One methionine gives this site its character: a long, flexible, greasy side chain towards the end of a target helix built mostly from alanine, valine, leucine and isoleucine. The target is a bacterial 4-fold beta flower domain-containing protein, and the binder is a 94-residue minibinder made of five helices.

Target sequence: MKNRVAILIVSALLTAAVQMGRAADLQPLFDKECQLVGWIEPMAHIFNTDMKWVAYISAGHAWSAESGGWLGPVPGLICLDKTGRVVAWNPKEKVAGTSARPATPSRAARVSRPARPSRPANPSRPARPSRPARGWSDLSFWGWLSQ

Starting binder, the first parent sequence: LFRRIIRLFRRQARRRGQEEVARRFADVIYETARELGYSEEKARGGAALLNWLLAQANEEDLEEFARKAEENARRMGATDVDEEEVRRFLARLR

The predicted pose of the binder on its target:
């Protein structure tokens, strides 16, 4: 059975969401010590403080730009380790770890490594936020990327 | 069509909270995409981005989103739209 309207709606909306997301400025990422450690282009890429491409985001997860290895879930603007604890966060979003270990992505869910993006312009340095009370990862941002 | 979707979103967001309605709309889009044969990557990634955008959108953002969706539909070569199918889809969002 052909669902022509459903295909149109889903495709048009998801394309529009990508278009709107790519117009968004890079968002800062802070570690558990509330230090700026990088920048997230929502649902696309993660850069370090030198604007080096360090990870890509696909299927709600981060993957190492260097190795293609799975790093953990990325709900919105939050980077989690493989146990669901917070490695990096953004003050505009509720800091949400998980109480349960996230499922390992299946081999079918692993995506091809994307082409290296252009280096973005350096964003303005954000104000240092106050640390929320959450379950933090033992991993540093660098340790998370090096997995 | 997309103005109708956004109008429904606005009504529900005022009543039920914008974050909750964004998540629900994104879930419907995820489920629909999977039913249509979209890969897990496309469906999950797109729905997550949609949730994020809708949860924080102001009125201007919602208008621009609808306009971009309408433009994308035209570029996809949409020549006619079955009103019954539109109503069926809108019912899923309620």
């Amino acid at each position: 059975m052909k669902n022509r309207v459903a295909i149109l709606i889903v495709s048009a909306l998801l394309t529009a969401a990508v278009q709107m997301g790519r117009a968004a400025d890079l968002q800062p990422l802070f570690d558990k010590e509330c230090q700026l450690v990088g920048w997230i282009e929502p649902m696309a890429h993660i850069f370090n403080t030198d604007m080096k491409w360090v990870a890509y985001i696909s299927a709600g997860h981060a993957w190492s730009a260097e190795s293609g290895g799975w790093l953990g879930p990325v709900p919105g603007l939050i980077c989690l380790d493989k146990t669901g604890r917070v490695v990096a966060w953004n003050p505009k979003e509720k800091v949400a770890g998980t109480s349960a270990r996230p499922a390992t992505p299946s081999r079918a869910a692993r995506v091809s490594r994307p082409a290296r993006p252009s280096r973005p312009a350096n964003p303005s340095r954000p104000a240092r936020p106050s640390r929320p009370a959450r379950g933090w990862s033992d991993l540093s941002f660098w340790g998370w990327l090096s997995q | 069509l997309f103005r109708r979707i956004i109008r429904l979103f606005r009504r529900q967001a005022r009543r039920r909270g914008q974050e909750e309605v964004a998540r629900r709309f994104a879930d419907v889009i995820y489920e629909t995409a999977r039913e249509l044969g979209y890969s897990e990557e496309k469906a999950r990634g797109g729905a997550a981005l949609l949730n994020w955008l809708l949860a924080q959108a102001n009125e201007e953002d919602l208008e621009e989103f609808a306009r971009k969706a309408e433009e994308n539909a035209r570029r996809m070569g949409a020549t006619d739209v079955d009103e019954e199918e539109v109503r069926r889809f809108l019912a899923r969002l309620r």

The methionine is Met20 of the target, and the helix runs from about Arg4 to Gly21. In the starting model, binder residues Leu53, Glu64 and Lys68 touch Met20, while Phe2, Ile29, Leu36 and Phe65 cover greasy residues further along. Target lysines, Lys92 and Lys94 among them, lie at one edge. Every structure and every effect on binding here is a structure prediction model's reasonable guess, not a measurement. Each mutant is compared with the parent sequence, meaning the best design so far.

## Ala69Lys

Ala69Lys seems to diminish predicted affinity, so the parent sequence stays as it is. Ala69 is in the binder's fourth helix, where its small side chain just grazes Ala12, Leu13 and Ala16 of the target. With lysine there, the model no longer commits to one way of docking. A likely reason is that a long, charged side chain suits neither the space nor the greasy surroundings.

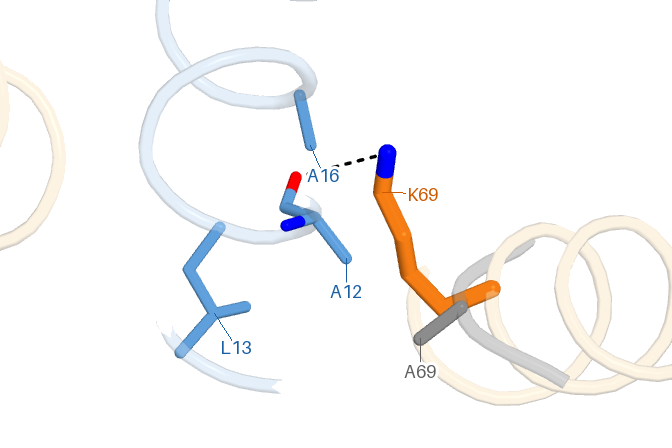
Close-up of Ala69Lys with target residues Ala12, Leu13 and Ala16; the old side chain is gray, the new one orange and the target's residues blue. These views use one predicted model apiece and draw its polar contacts as dashes; the text counts only contacts that most of the models share.

## Phe2Tyr + Trp52Phe

If Phe2Tyr + Trp52Phe were made, binding of this binder to the target would probably be compromised, and neither substitution is kept. Phe2, in the first helix, lies against target residues Ile9, Ala12 and Leu13. Trp52, in the third, covers Pro42 and Leu77. The double mutant has no reliable predicted placement, so its new contacts can't be read. Tyrosine's hydroxyl may be unwelcome among such nonpolar neighbours, but the pair doesn't show which change matters.

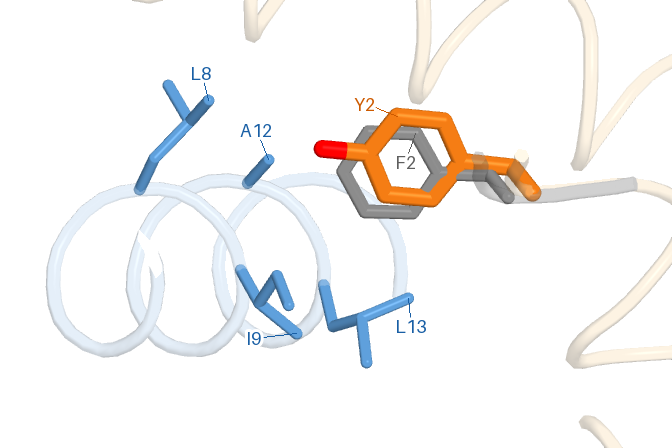
Close-up of Phe2Tyr, the variant laid onto the earlier design's pose, with target residues Leu8, Ile9, Ala12 and Leu13.

## Met76Leu

What Met76Leu does, basically, is leave predicted binding as it was. The parent sequence keeps its methionine. Met76 sits late in the fourth helix and touches Leu8, Ser11 and Ala12 of the target; leucine holds on to Leu8 only. Both side chains are nonpolar and of similar bulk, which probably explains why the swap costs so little.

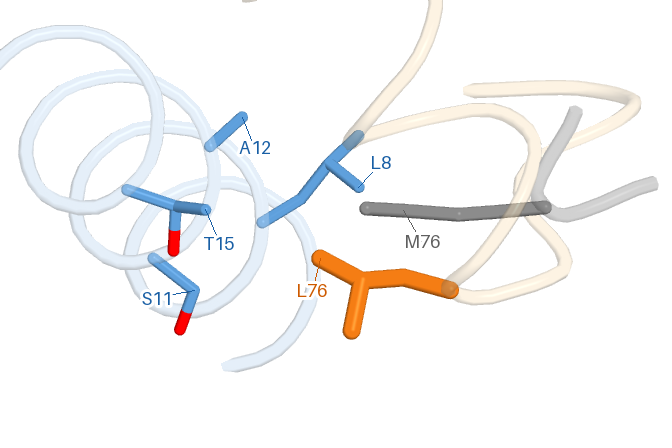
Close-up of Met76Leu with target residues Leu8, Ser11, Ala12 and Thr15.

## Arg44Tyr + Phe65Met

Carrying Arg44Tyr + Phe65Met, the binder is, in relation to the parent sequence, improved in predicted binding. Both substitutions carry forward. In the third helix, Arg44 only brushes the target's Ala59, whereas Tyr44 settles against Pro73. In the fourth, Phe65 covers Leu13, Ala16 and Ala17, while Met65 turns up against Met20. Nearby, Ile5 now meets Ile9, Leu50 meets Ala17 and Trp52 meets Glu93. An aromatic ring resting on a proline is a plausible gain, though the two changes arrive together and the credit can't be divided.

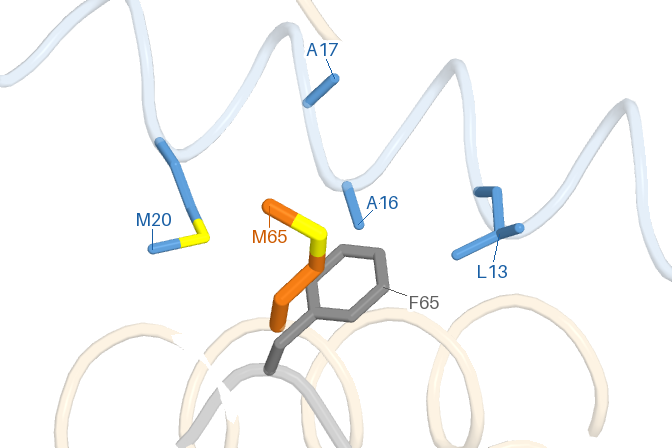
Close-up of Phe65Met with target residues Leu13, Ala16, Ala17 and Met20.

## Lys42Tyr + Ala69Ile

Predicted binding by the Lys42Tyr + Ala69Ile variant trails that of the parent sequence by a wide margin, so both changes are dropped. Lys42, in the third helix, has no steady partner on the target, while Ala69 sits on Ala12. The model can't place the mutant with any certainty. Isoleucine is greasy, yet it is bulkier than alanine, as lysine was at this same position. Lack of room at 69 would fit both results, although Lys42Tyr may contribute here.

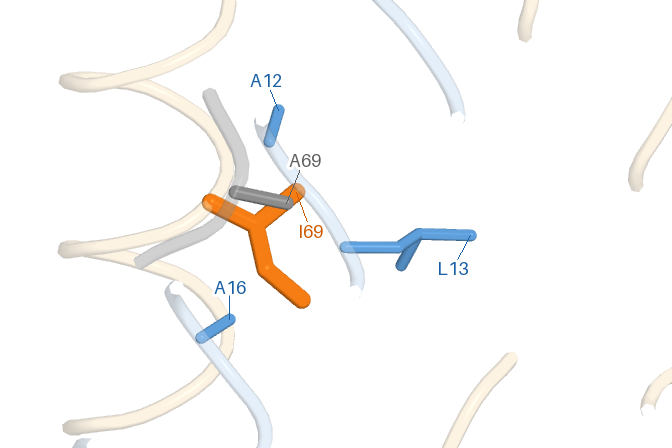
Close-up of Ala69Ile, the variant laid onto the earlier design's pose, with target residues Ala12, Leu13 and Ala16.

## Glu64Ser + Met65Arg

Glu64Ser + Met65Arg seems to diminish affinity severely, according to the model, and the parent sequence is retained. These neighbours in the fourth helix both rest against the target's Met20. Once they are replaced, no dependable docked arrangement remains. Arginine puts a positive charge where a nonpolar side chain had met a nonpolar partner, a probable problem. Serine is also shorter than glutamate, and the two effects aren't separated.

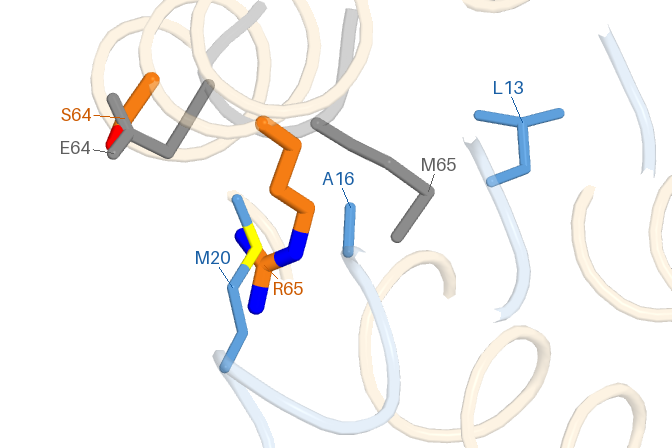
Close-up of Met65Arg and Glu64Ser with target residues Leu13, Ala16 and Met20.

## Ala48Val + Glu64Pro

If Ala48Val + Glu64Pro were made, binding of this binder to the target would probably be badly compromised. Neither is adopted. Ala48, in the third helix, touches the target's Pro75, and Glu64 again leans on Met20. The model finds no trustworthy pose for the mutant. Proline tends to disrupt helices, and position 64 is inside one, so damage to the binder's own fold is a reasonable suspicion. What valine does at 48 stays unknown.

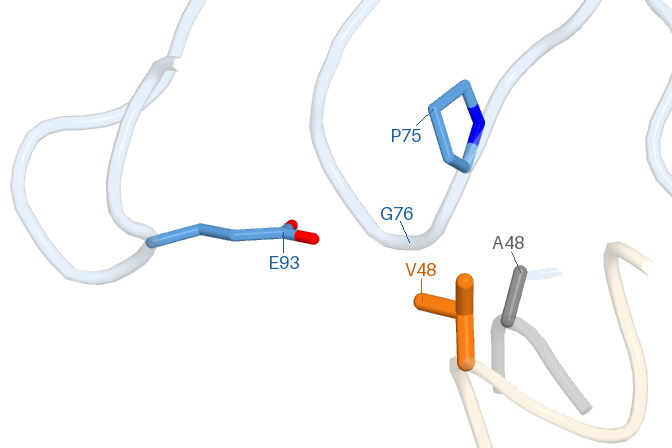
Close-up of Ala48Val, the variant laid onto the earlier design's pose, with target residues Pro75, Gly76 and Glu93.

## Asp82His

What Asp82His does, basically, is reduce predicted binding by a large amount, so aspartate stays. Asp82 is in the loop before the fifth helix and makes only glancing contact with Val5 of the target. With histidine, the docked position becomes uncertain. So slight a contact doesn't account for so large a drop, and the model gives no clear cause.

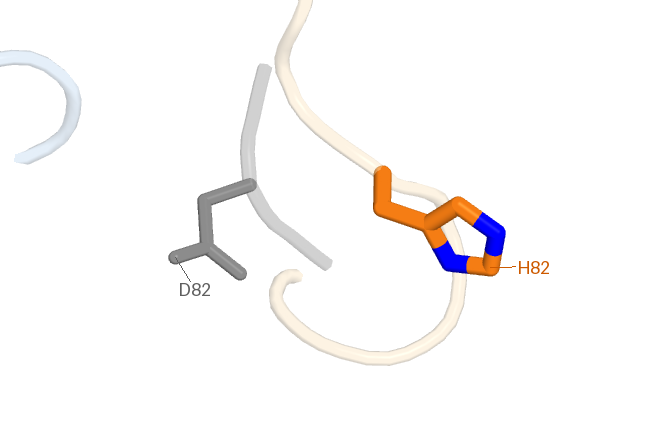
Close-up of Asp82His, the variant laid onto the earlier design's pose, with no target residue close enough to be drawn.

## Glu19Lys + Ala78Gly

Carrying Glu19Lys + Ala78Gly, the binder is, in relation to the parent sequence, unchanged in predicted binding. The parent sequence goes on without them. Glu19, in the second helix, merely skims the target's Lys94 in this parent, and Lys19 finds no lasting partner. Ala78, in the loop after the fourth helix, sits on Leu8, which Gly78 only just reaches. Little contact was at stake at either position, which probably explains the flat result.

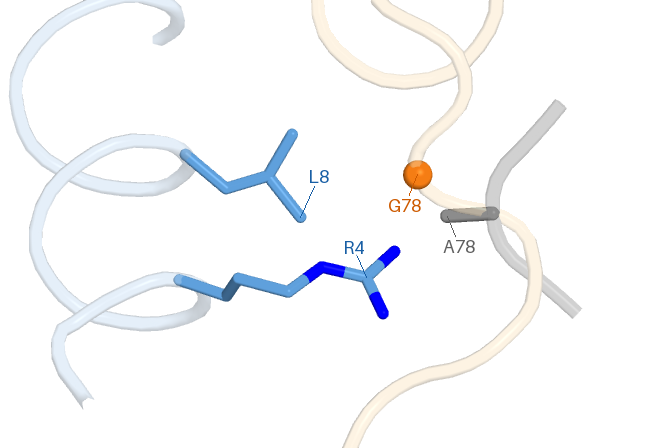
Close-up of Ala78Gly with target residues Arg4 and Leu8.

## Gly46Glu + Asp61Glu

Predicted binding by the Gly46Glu + Asp61Glu variant surpasses that of the parent sequence, and both substitutions are carried forward. Gly46, in the third helix, barely meets the target's Leu14; Glu46 lies along Leu14 and Val18. In the fourth helix, residue 61 skims Met20 before and after. Ile29 and Leu50 also gain contact with Leu13, and Leu50 with Leu14, while Phe2 loses Leu13 and Lys68 loses Gln19. Glutamate offers a side chain where glycine has none, a likely source of the new contact at 46, but Asp61Glu could still play a part.

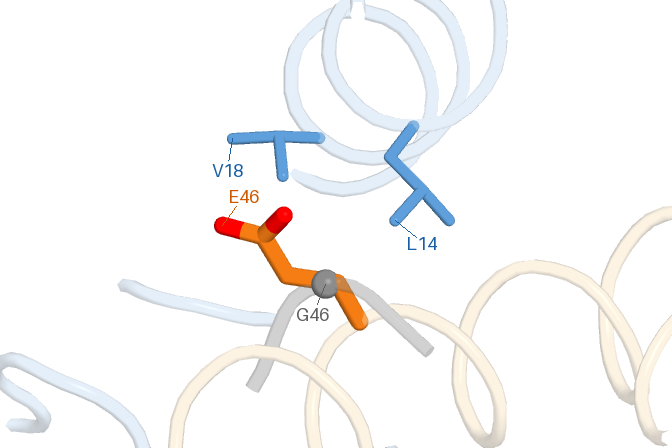
Close-up of Gly46Glu with target residues Leu14 and Val18.

## Ala47Leu + Phe89Leu

Ala47Leu + Phe89Leu seems to diminish predicted affinity by a large margin, so both are set aside. Residue 47, in the third helix, grazes the target's Leu14 either way. Phe89, in the fifth, rests on Ile9, and Leu89 reaches both Ile9 and Ala6. The whole pose shifts, however: Ile29 loses Leu13, and Leu36 lets go of Asn3 and Ala6 but picks up Ser11. The contacts at the two edited positions don't explain the drop.

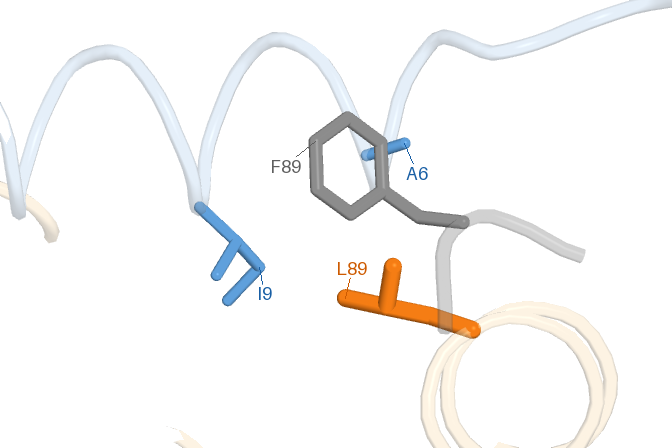
Close-up of Phe89Leu, the old binder laid onto the new pose, with target residues Ala6 and Ile9.

## Phe2Tyr + Asn51Met

If Phe2Tyr + Asn51Met were made, binding of this binder to the target would probably be heavily compromised. The parent sequence keeps both original residues. Phe2 now covers Ile9 and Ala12 of the target, and Asn51, in the third helix, lightly touches Lys94. The mutant's placement is too uncertain to interpret. Tyrosine's added polarity is again a possible cause, yet this substitution has only been seen alongside others.

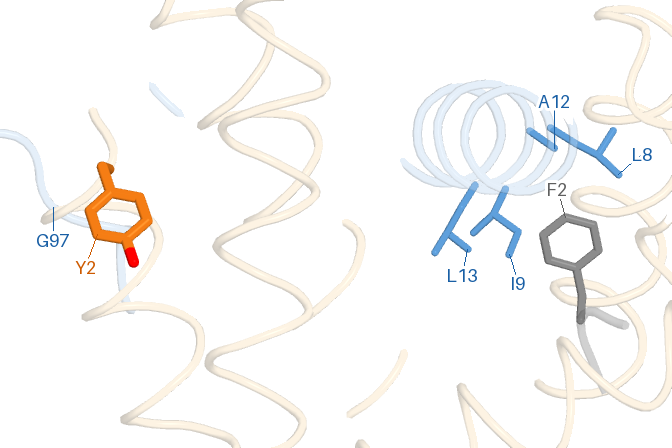
Close-up of Phe2Tyr, the variant laid onto the earlier design's pose, with target residues Leu8, Ile9, Ala12, Leu13 and Gly97.

## Leu53Phe

What Leu53Phe does, basically, is boost predicted binding, and by a large step. It joins the parent sequence. Leu53, in the third helix, touches Ala17 and Met20 of the target; Phe53 gives up Ala17 and concentrates on Met20. Elsewhere, Glu19 forms a salt bridge with Lys92, Ala48 meets Glu93, and Leu49 trades Gly21 for Gly76. The larger aromatic side chain probably suits the long, nonpolar methionine, and here a single substitution earns the credit.

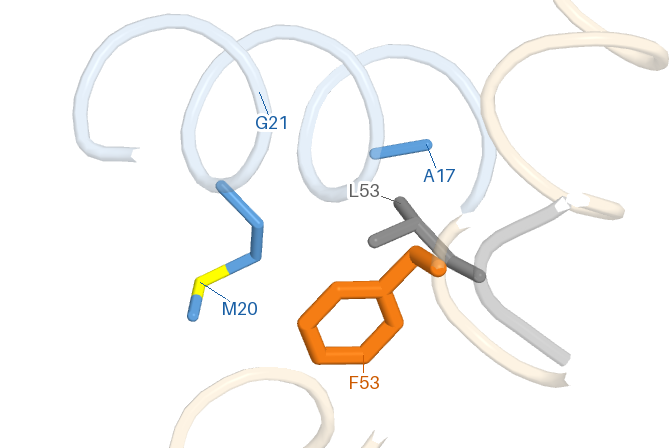
Close-up of Leu53Phe with target residues Ala17, Met20 and Gly21.

## Tyr44Arg + Phe53Leu

Carrying Tyr44Arg + Phe53Leu, the binder is, in relation to the parent sequence, greatly impaired in predicted binding. Both reversals are rejected. Tyr44 now lies against Pro75, Gly97 and Thr98 of the target, and its side chain hydrogen-bonds to the backbone of Gly97. Arg44 only grazes Pro75. Leu53 returns to Ala17 and leaves Met20. The Glu19 salt bridge with Lys92 and the hydrogen bond from Glu41 to His61 vanish too. Losing two aromatic side chains at once plausibly explains much of this, without showing which matters more.

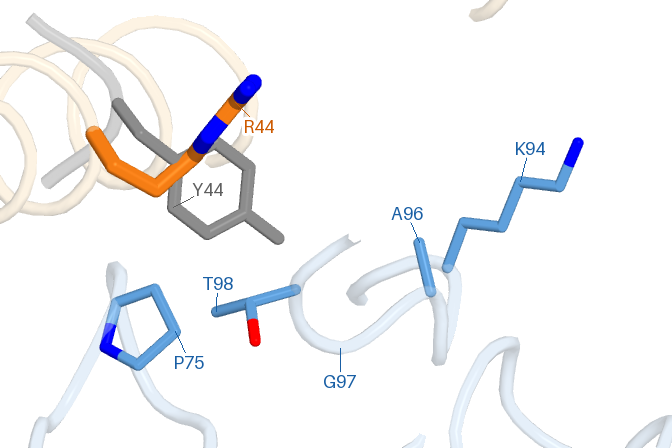
Close-up of Tyr44Arg with target residues Pro75, Lys94, Ala96, Gly97 and Thr98.

## Leu36Tyr + Asn51His

Predicted binding by the Leu36Tyr + Asn51His variant trails far behind that of the parent sequence, which therefore stands. Leu36, in the second helix, covers Asn3, Ala6, Ile7 and Val10 of the target. Tyr36 gains Lys2 and a side-chain hydrogen bond to the backbone of Asn3, but loses Val10. Asn51's side chain hydrogen-bonds to the backbone of Lys94; His51 merely rests against that lysine. Glu19 also loses its salt bridge with Lys92. The lost polar contacts near the lysines may outweigh the gains, though the pair leaves this open.

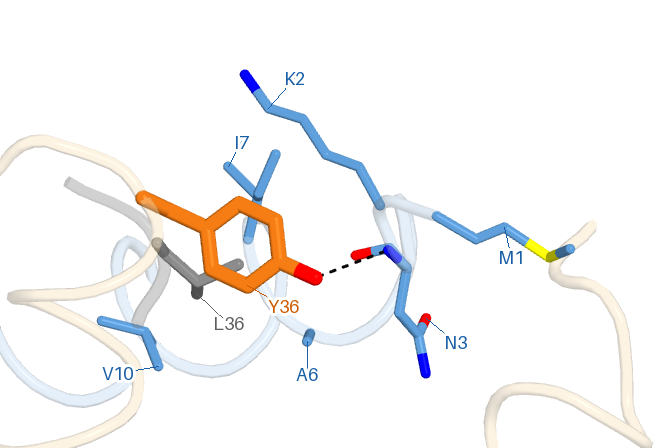
Close-up of Leu36Tyr with target residues Met1, Lys2, Asn3, Ala6, Ile7 and Val10.

## Gly45Ala

Gly45Ala seems to diminish affinity strongly, again by prediction, and glycine remains. Gly45, in the third helix, pairs backbone to backbone with the target's Gly76 through a hydrogen bond. Ala45 keeps that bond and adds contact with Pro75, but Asn51 loses its hydrogen bond to the backbone of Lys94. Even one extra methyl group may be too much in so close an approach.

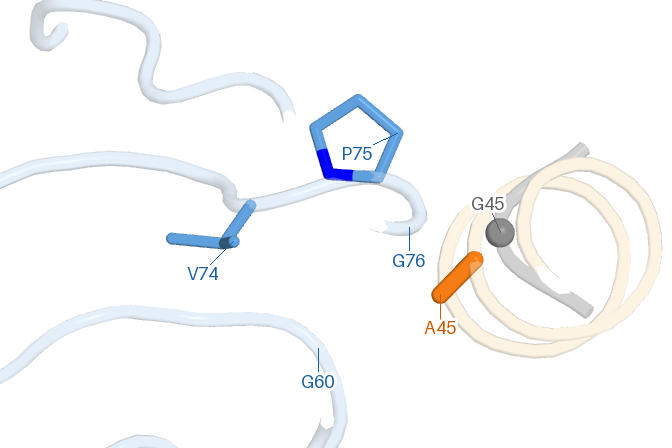
Close-up of Gly45Ala with target residues Gly60, Val74, Pro75 and Gly76.

## What this target wants from a binder

The best design overall is the Leu53Phe mutant, which also carries Arg44Tyr, Phe65Met, Gly46Glu and Asp61Glu. Its predicted binding is far better than the starting binder's.

Final binder: LFRRIIRLFRRQARRRGQEEVARRFADVIYETARELGYSEEKAYGEAALLNWFLAQANEEELEEMARKAEENARRMGATDVDEEEVRRFLARLR

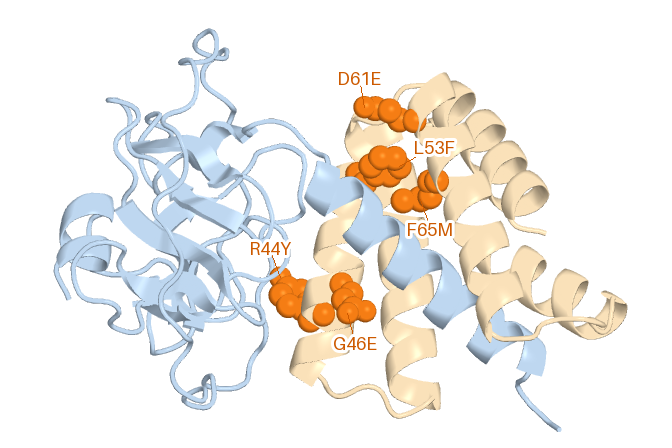
The whole final complex, with the target pale blue, the binder pale orange and the side chains that differ from the start as orange spheres.

The predictions favor a broad nonpolar surface along the target helix. Phe2, Ile29, Leu36, Leu49, Leu50, Met65 and Met76 supply most of it, and leucine serves about as well at 76. At 53, facing Met20, an aromatic side chain is favored over leucine, and that substitution was tested alone. Tyrosine at 44 looks better than arginine beside Pro75 and Gly97, although both comparisons came with a second change.

Small residues matter where the chains run close. Alanine at 69 and glycine at 45 each lose out to something larger in single substitutions. Towards the lysine edge, the final model uses acids, with Glu19 bridging to Lys92 and Asp27 to Lys94, while Asn51 holds the backbone of Lys94. Lysine at 19 made no difference when that glutamate had only glancing contact, so its value probably depends on the pose. Glu46 appears useful alongside Leu14 and Val18, but it was never tested alone.

What to avoid, on these predictions, is bulk at 45 or 69 and histidine at 82, the last for reasons the contacts don't reveal. Charge at 65, proline at 64 and tyrosine at 2 also look risky, with less certainty, because each was tried only in company.